# Side-chain substitutions in a minibinder against a Pseudomonas DOMON domain-containing protein

Target, a DOMON domain-containing protein from Pseudomonas: MKKLFLLMVFMCPSIAHSEVESQIYCFHSREGKSIKFEFRTYYDPAANWVGAGVKYGVSKESISLVRKDIQAQDMAEGGPSEFTTTWVEVAEGTVSGEYVMATQGALVNAMSYTNYKSKKHYSFDYYPNVESSPETGCRW

Starting design, a 65-residue minibinder: SKEKIIKQIRKTIKDYIWLIKKVLKAGENGMSKEKQKALIKAIIKQLIRKLIRLLKKLIEEIKKQ

Structure prediction before any mutation:
């Protein structure tokens, strides 16, 4: 009885501590060269923390993103609010660009990247039919 | 509270049904059937994940008293 109780108590805290939510989005360039990237968002409600990361093409390296801003827009015809989130790219100790993603629940209405140095702006398409999981990422 | 969590569950279901209807309407406007199915699958997958989280919170609230 004590051993069964300890197992159940151990499982309960493990379930609670494994509640970091993540979502994976697979994007492909709209213009120019064929650019593919995996965009992950993380939400840790216990720490009240959000994060994101980007992996381009076949790279194993994730580029860390920090949330700069989030704006909510209520829709006139009802439905969930649209959130426009700005994520700044931090690479090699510098802020190199920003991603702007508009979401409405599970839908992605827009995704773009602006390079701060060059001022170039890139638009990307959301590819929901790309198979993905937390373990595999985007399976192109 | 229990009532607040139940209200959140109801709103979540309503919002995600709305999203499914939006995708179905986009199909009438020329969205490919393959993309439409992928979006609906993504909506349902996210809904299930959100509902599981909310149900866990409800169960915890019920266990308090």
């Amino acid at each position: 009885m004590k051993k069964l109780f300890l197992l159940m108590v151990f499982m309960c805290p493990s379930i609670a501590h494994s509640e970091v939510e993540s979502q994976i989005y697979c994007f492909h360039s709209r213009e120019g060269k064929s650019i593919k990237f995996e965009f992950r968002t993380y939400y840790d409600p216990a720490a009240n923390w959000v994060g994101a990361g980007v992996k381009y093409g076949v790279s194993k390296e994730s580029i860390s993103l920090v949330r700069k801003d989030i704006q909510a827009q209520d829709m006139a015809e009802g439905g969930p609010s649209e959130f426009t989130t700005t994520w700044v790219e931090v690479a090699e100790g510098t802020v190199s660009g920003e991603y702007v993603m508009a979401t409405q629940g599970a839908l992605v209405n827009a995704m773009s990247y602006t390079n701060y140095k060059s001022k170039k702006h890139y638009s990307f398409d959301y590819y929901p039919n790309v198979e993905s999981s937390p373990e595999t990422g985007c399976r192109w | 509270s229990k009532e607040k969590i139940i209200k959140q569950i109801r709103k979540t279901i309503k919002d995600y049904i709305w999203l499914i209807k939006k995708v179905l309407k986009a199909g009438e406007n020329g969205m490919s059937k393959e993309k439409q199915k992928a979006l609906i699958k993504a909506i349902i997958k996210q809904l299930i994940r959100k509902l599981i989280r909310l149900l866990k919170k409800l169960i915890e609230e019920i266990k308090k008293q």

The site combines strands and loops. The binder's first helix lies against the target's Glu77 to Pro80 loop and its Gln104 to Leu107 segment. The second runs from target Pro128 and Asn129, past Ala106, to the strand carrying Glu21 and Gln23.

All structures and outcomes here are computed, and none was measured in the lab. Each candidate is built on the working design, the best so far, and its substitutions carry forward only if it improves on that design.

## 1. Lys22 to Gln, Asn29 to Lys and Ala38 to Leu

Applied to the starting design, these substitutions are predicted to strongly disfavor binding. Beforehand, Lys22 hydrogen-bonds to target Gln104, Ala38 rests against target Pro128 and Asn129, and Asn29 has no lasting partner. The candidate cannot be placed reliably, and no single substitution can be blamed.

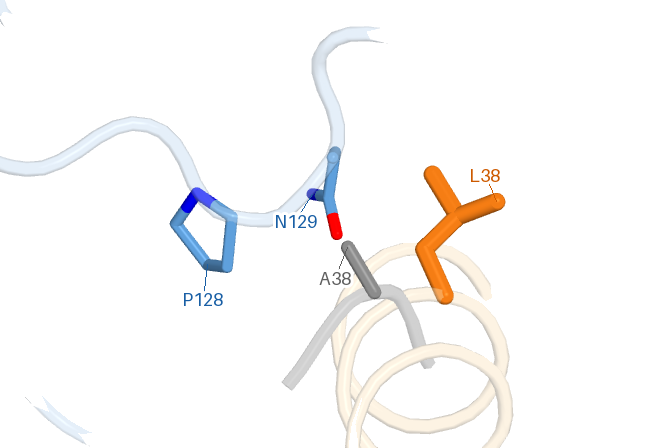
Ala38 to Leu beside target Pro128 and Asn129, with the old side chain gray, the new one orange and target residues blue. Dashes in these pictures mark polar contacts in a single prediction; the text follows the consensus of the predictions, so the two can differ.

## 2. Ala42 to Phe

With Ala42 to Phe, the binder ends up with weaker predicted binding. This second-helix alanine just grazes target Ala106 and Tyr126. A phenyl ring may not fit there, though the candidate's placement is too uncertain to tell.

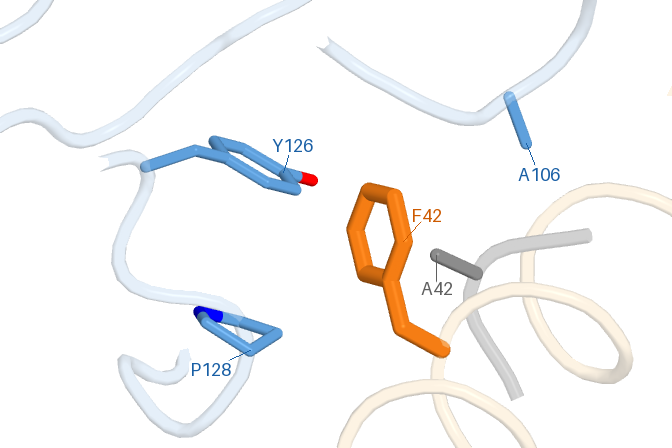
Ala42 to Phe near target Ala106, Tyr126 and Pro128.

## 3. Arg49 to Gln

The Arg49 to Gln candidate's modelled affinity is higher than the working design's. Arginine brushes target Ser22 and Gln23, glutamine only Gln23. One turn away, binder Gln46 now settles against Gln23, so the shorter, neutral side chain may let the helix sit more snugly on the strand. Gln49 is kept.

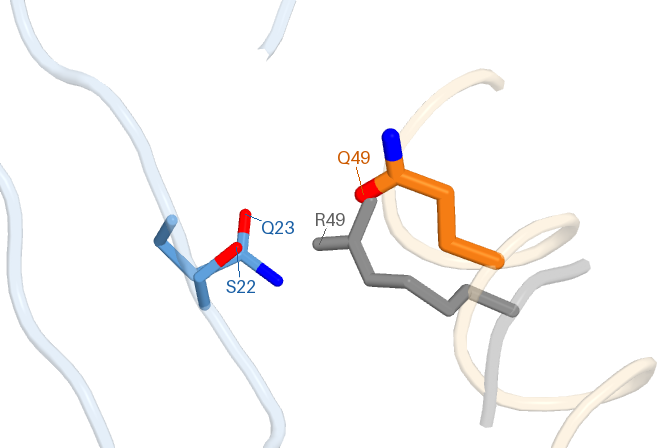
Arg49 to Gln beside target Ser22 and Gln23.

## 4. Lys57 to Arg

In the working design, Lys57 to Arg is computed to be binding-neutral. The lysine, late in the second helix, only skims target Glu21, and arginine keeps the charge without finding a steady partner. Lys57 stays.

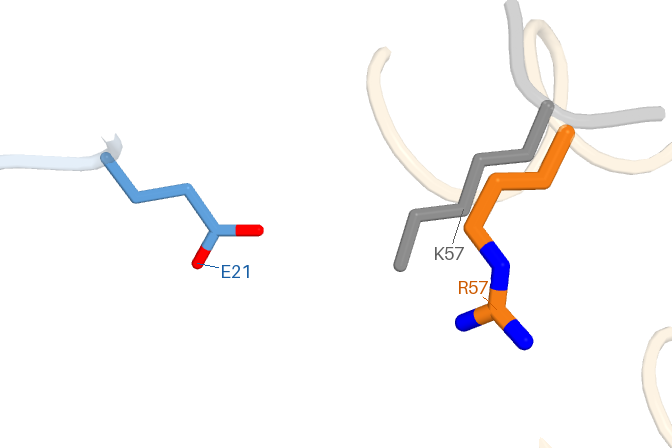
Lys57 to Arg near target Glu21.

## 5. Lys50 to Gln

As for Lys50 to Gln, the binder is expected to bind worse. Neither side chain holds a steady contact, so the contacts do not explain this. The positive charge may help at a distance, given nearby target Glu21.

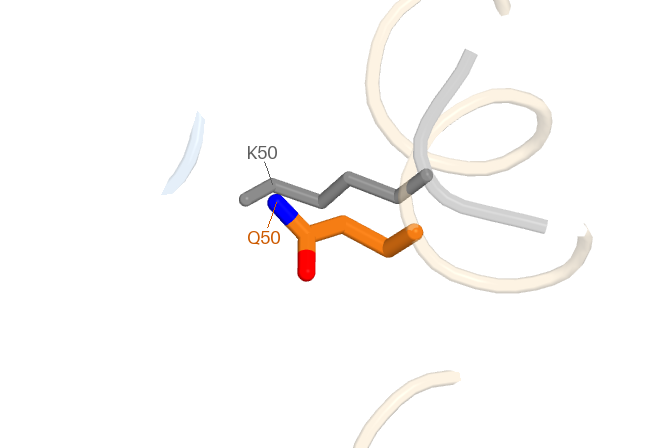
Lys50 to Gln, with no target residue close enough to draw.

## 6. Arg53 to Ser, Lys57 to Arg and Glu60 to Arg

Predicted affinity rises with these three substitutions. Ser53 gives up the arginine's hydrogen bond to the target Val20 backbone but stays against Glu21. Arg57 reaches target Pro45, and Arg60 forms a salt bridge with target Glu19, where the glutamate had no partner. Binder Gln46 also gains a hydrogen bond to target Tyr25.

Reversing a charge opposite an acidic residue is an attractive explanation, especially as Arg57 alone was neutral, but nothing isolates it. All three carry forward.

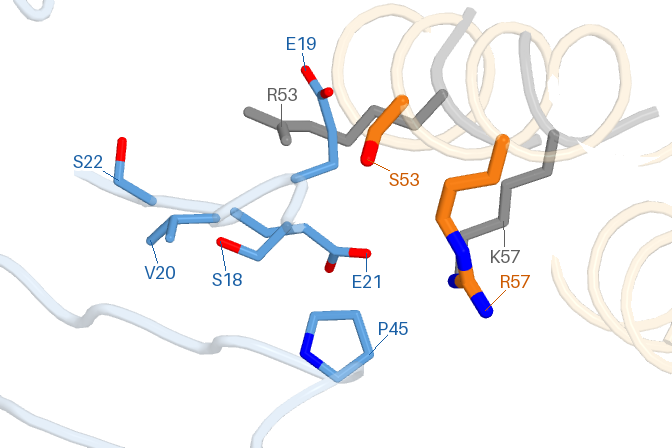
Arg53 to Ser and Lys57 to Arg beside target Ser18 through Ser22 and Pro45.

## 7. Ala42 to Gly

Applied to the working design, Ala42 to Gly strongly disfavors predicted binding. Of the alanine's light contacts with target Ala106, Tyr126 and Pro128, only the first survives. Binder Gln46 loses its bond to target Tyr25, and binder Arg57 leaves Pro45. Glycine probably loosens the helix, and since phenylalanine also did worse, the position seems to suit a small helix former.

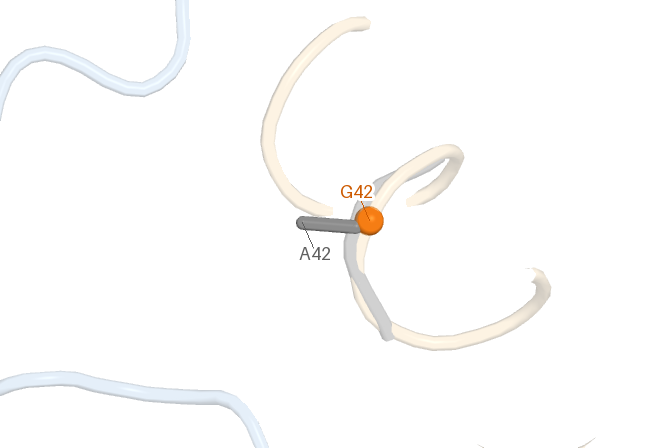
Ala42 to Gly, with the old binder superposed on the new pose and no target residue near enough to show.

## 8. Lys50 to Gln

With Lys50 to Gln in the current background, the binder ends up binding far worse in the prediction. Lysine now lightly touches target Glu21 and Gln23, whereas glutamine holds neither. The links from binder Gln46 to Tyr25 and binder Arg57 to Pro45 also go. Both tests are consistent with a useful positive charge here.

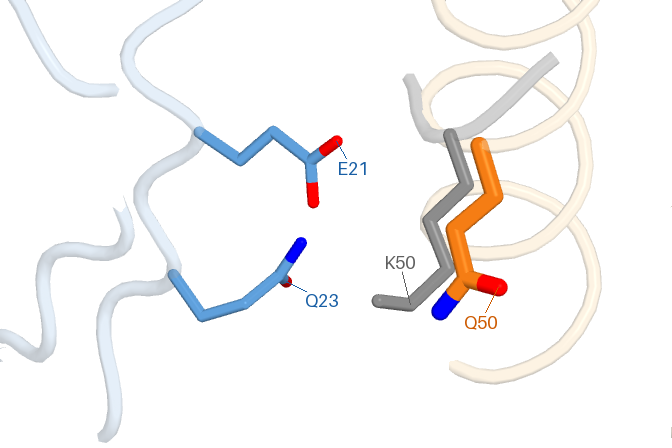
Lys50 to Gln near target Glu21 and Gln23.

## 9. Ala38 to Gln

The Ala38 to Gln candidate's computed affinity is lower than the working design's. Alanine sits against target Pro128 and Asn129. Glutamine keeps only Asn129, and binder Leu39 loses Pro128 too, which suggests that the longer side chain holds the helix off this loop.

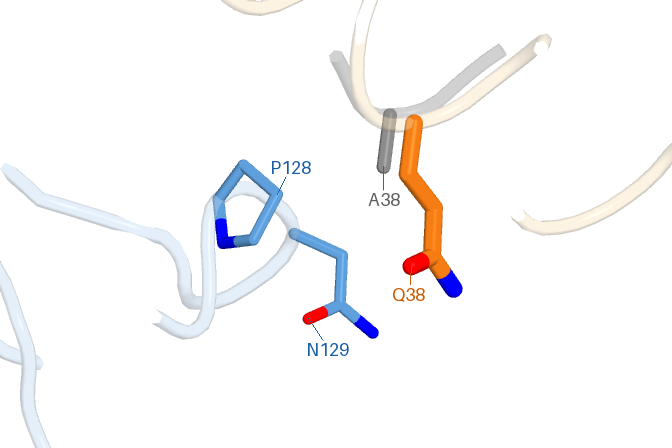
Ala38 to Gln beside target Pro128 and Asn129.

## 10. Tyr16 to Ser

On the first helix, Tyr16 to Ser is predicted to be binding-neutral. The ring's contacts with target Gly105 and Ala106 disappear, as does binder Leu19's with Gly105, while binder Leu39 picks up target Leu107, perhaps in compensation. Tyr16 stays.

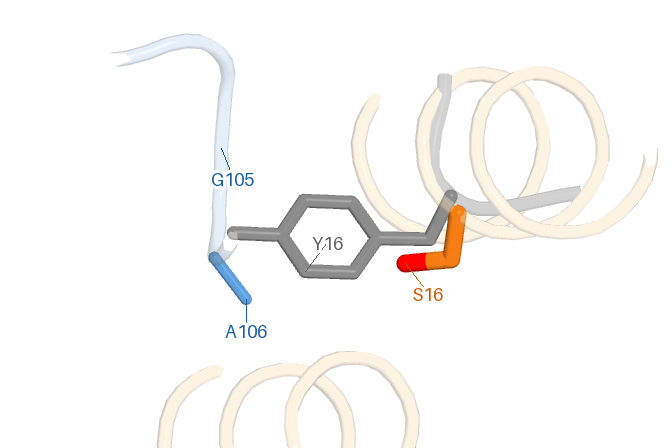
Tyr16 to Ser beside target Gly105 and Ala106.

## 11. Leu19 to Phe

As for Leu19 to Phe, modelled binding ends up worse. Both side chains lie against target Pro80, Gln104, Gly105 and Leu107. Nearby, binder Lys22 gains target Leu107 and binder Tyr16 loses Gly105. The contacts offer no clear cause, though a flat ring may fit less well than branched leucine.

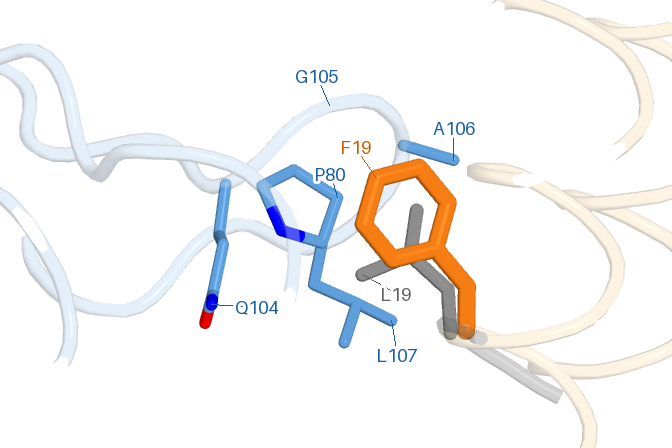
Leu19 to Phe among target Pro80 and Gln104 through Leu107.

## 12. Lys22 to Arg, Ala42 to Gly and Lys50 to Gln

This candidate's expected affinity is far below the working design's. Lys22 had hydrogen-bonded to target Gln104 and the other two made light contacts, but now no dependable complex emerges. Gly42 and Gln50 were each damaging alone, so we cannot judge Arg22.

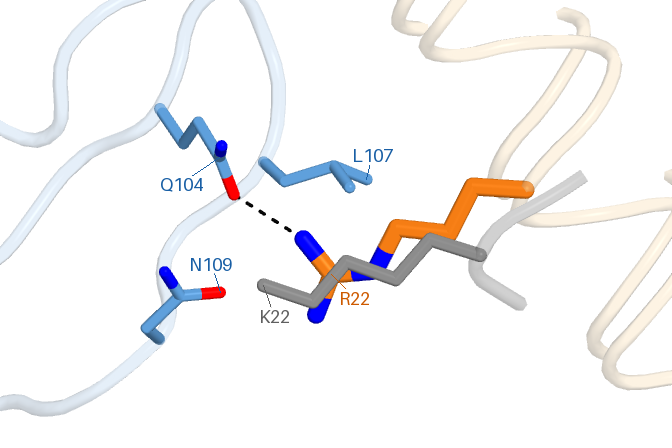
Lys22 to Arg near target Gln104, Leu107 and Asn109.

## 13. Asp15 to Met

Introduced into the working design, Asp15 to Met is computed to disfavor binding heavily. Either residue rests on target Pro80, yet binder Tyr16, Gln46 and Arg57 lose their respective links to target Gly105, Tyr25 and Pro45. Such scattered losses suggest a shift of the whole binder, which the local contact does not explain.

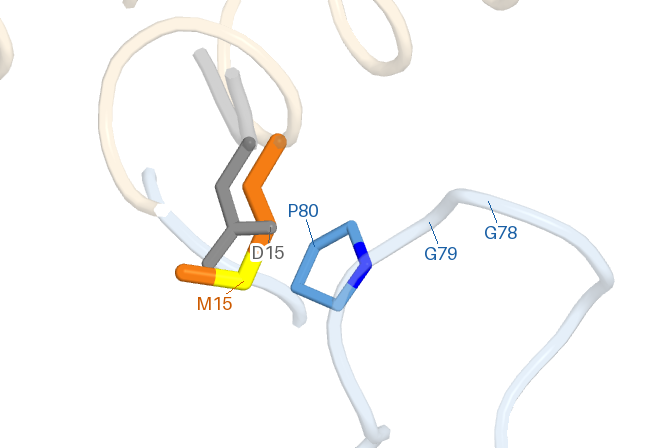
Asp15 to Met beside target Gly78, Gly79 and Pro80.

## 14. Val23 to Tyr

With Val23 to Tyr, the binder is predicted to bind far worse. Valine makes a compact hydrophobic contact with target Leu107, and the tyrosine candidate has no trustworthy placement. The large ring with its polar tip may be more than this spot can accommodate.

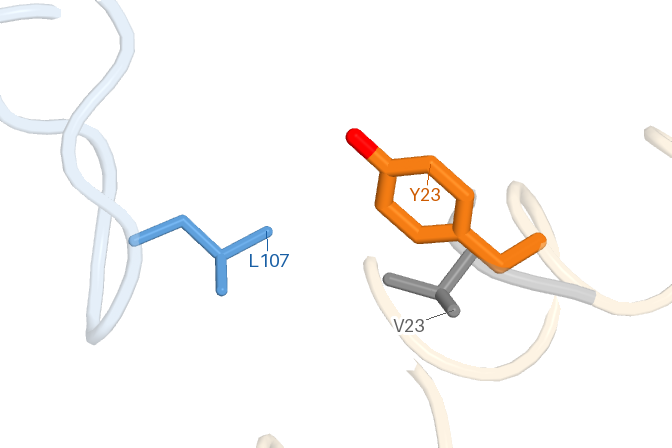
Val23 to Tyr beside target Leu107.

## 15. Arg57 to Trp

The Arg57 to Trp candidate's predicted affinity exceeds the working design's. Arginine leans on target Pro45 alone, while tryptophan covers Glu19, Pro45 and Ala46. Binder Lys50 closes against target Glu21 and binder Ser53 hydrogen-bonds to the Glu19 backbone, although binder Gln46 gives up a hydrogen bond to Gln23. The broad indole plausibly anchors this end of the helix across two loops. Trp57 is kept.

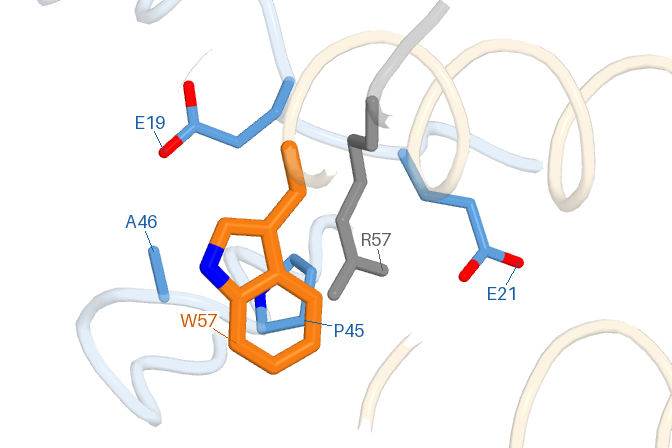
Arg57 to Trp among target Glu19, Glu21, Pro45 and Ala46.

## 16. Trp57 to Lys

Applied to the working design, Trp57 to Lys sharply disfavors modelled binding. Lysine holds none of the indole's contacts. Binder Lys50 loses its packing and salt bridge with target Glu21, and binder Gln46 trades its hydrogen bond to Tyr25 for one to Gln23, while binder Leu39 gains target Tyr126. Surface coverage seems to matter more than charge at position 57, and Trp57 stays.

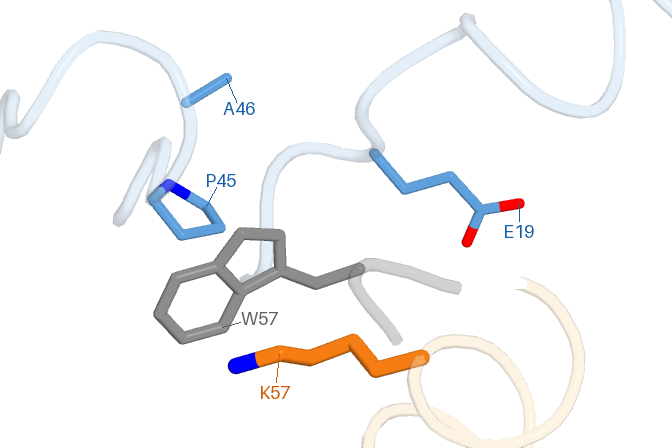
Trp57 to Lys near target Glu19, Pro45 and Ala46.

## The final design and what the target wants

The best design is candidate 15, which carries Gln49, Ser53, Trp57 and Arg60 and is predicted to bind far better than the start, with a confidently modelled interface.

Final sequence: SKEKIIKQIRKTIKDYIWLIKKVLKAGENGMSKEKQKALIKAIIKQLIQKLISLLKWLIREIKKQ

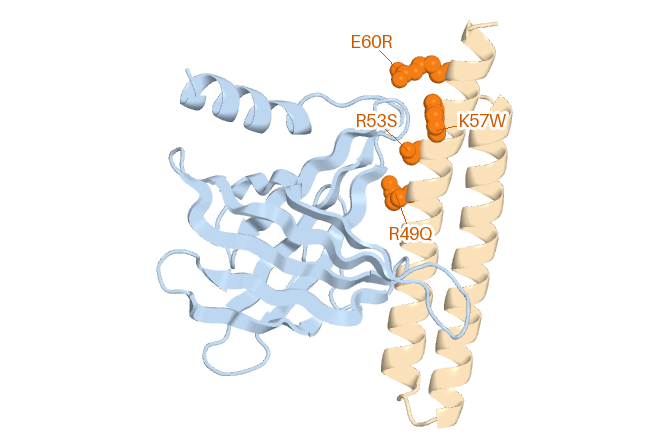
The whole final complex, with the target pale blue, the binder pale orange and side chains that differ from the start as orange spheres.

On the binder's first helix, the predictions favor aliphatic Leu19 and Val23 against the target patch around Leu107, and aspartate over methionine at position 15. Binder Trp18 covers the target's Glu77 to Pro80 loop and binder Lys22 engages Glu77 and Gln104, though neither was tested alone. Binder Tyr16 tolerates serine.

On the second helix, they favor alanine at positions 38 and 42, facing the target's Pro128 loop, and glutamine over arginine at 49, beside the hydrogen bonds of binder Gln46. Farther along, they favor a broad aromatic at 57 over target Pro45 and Ala46, and a positive charge at 50 opposite target Glu21. Binder Ser53 and Arg60 both engage target Glu19, but are supported only as part of a group.

The substitutions to avoid, by these predictions, are aromatics at binder positions 19, 23 and 42, glycine at 42, a longer side chain at 38, and loss of the charge at 50 or the ring at 57.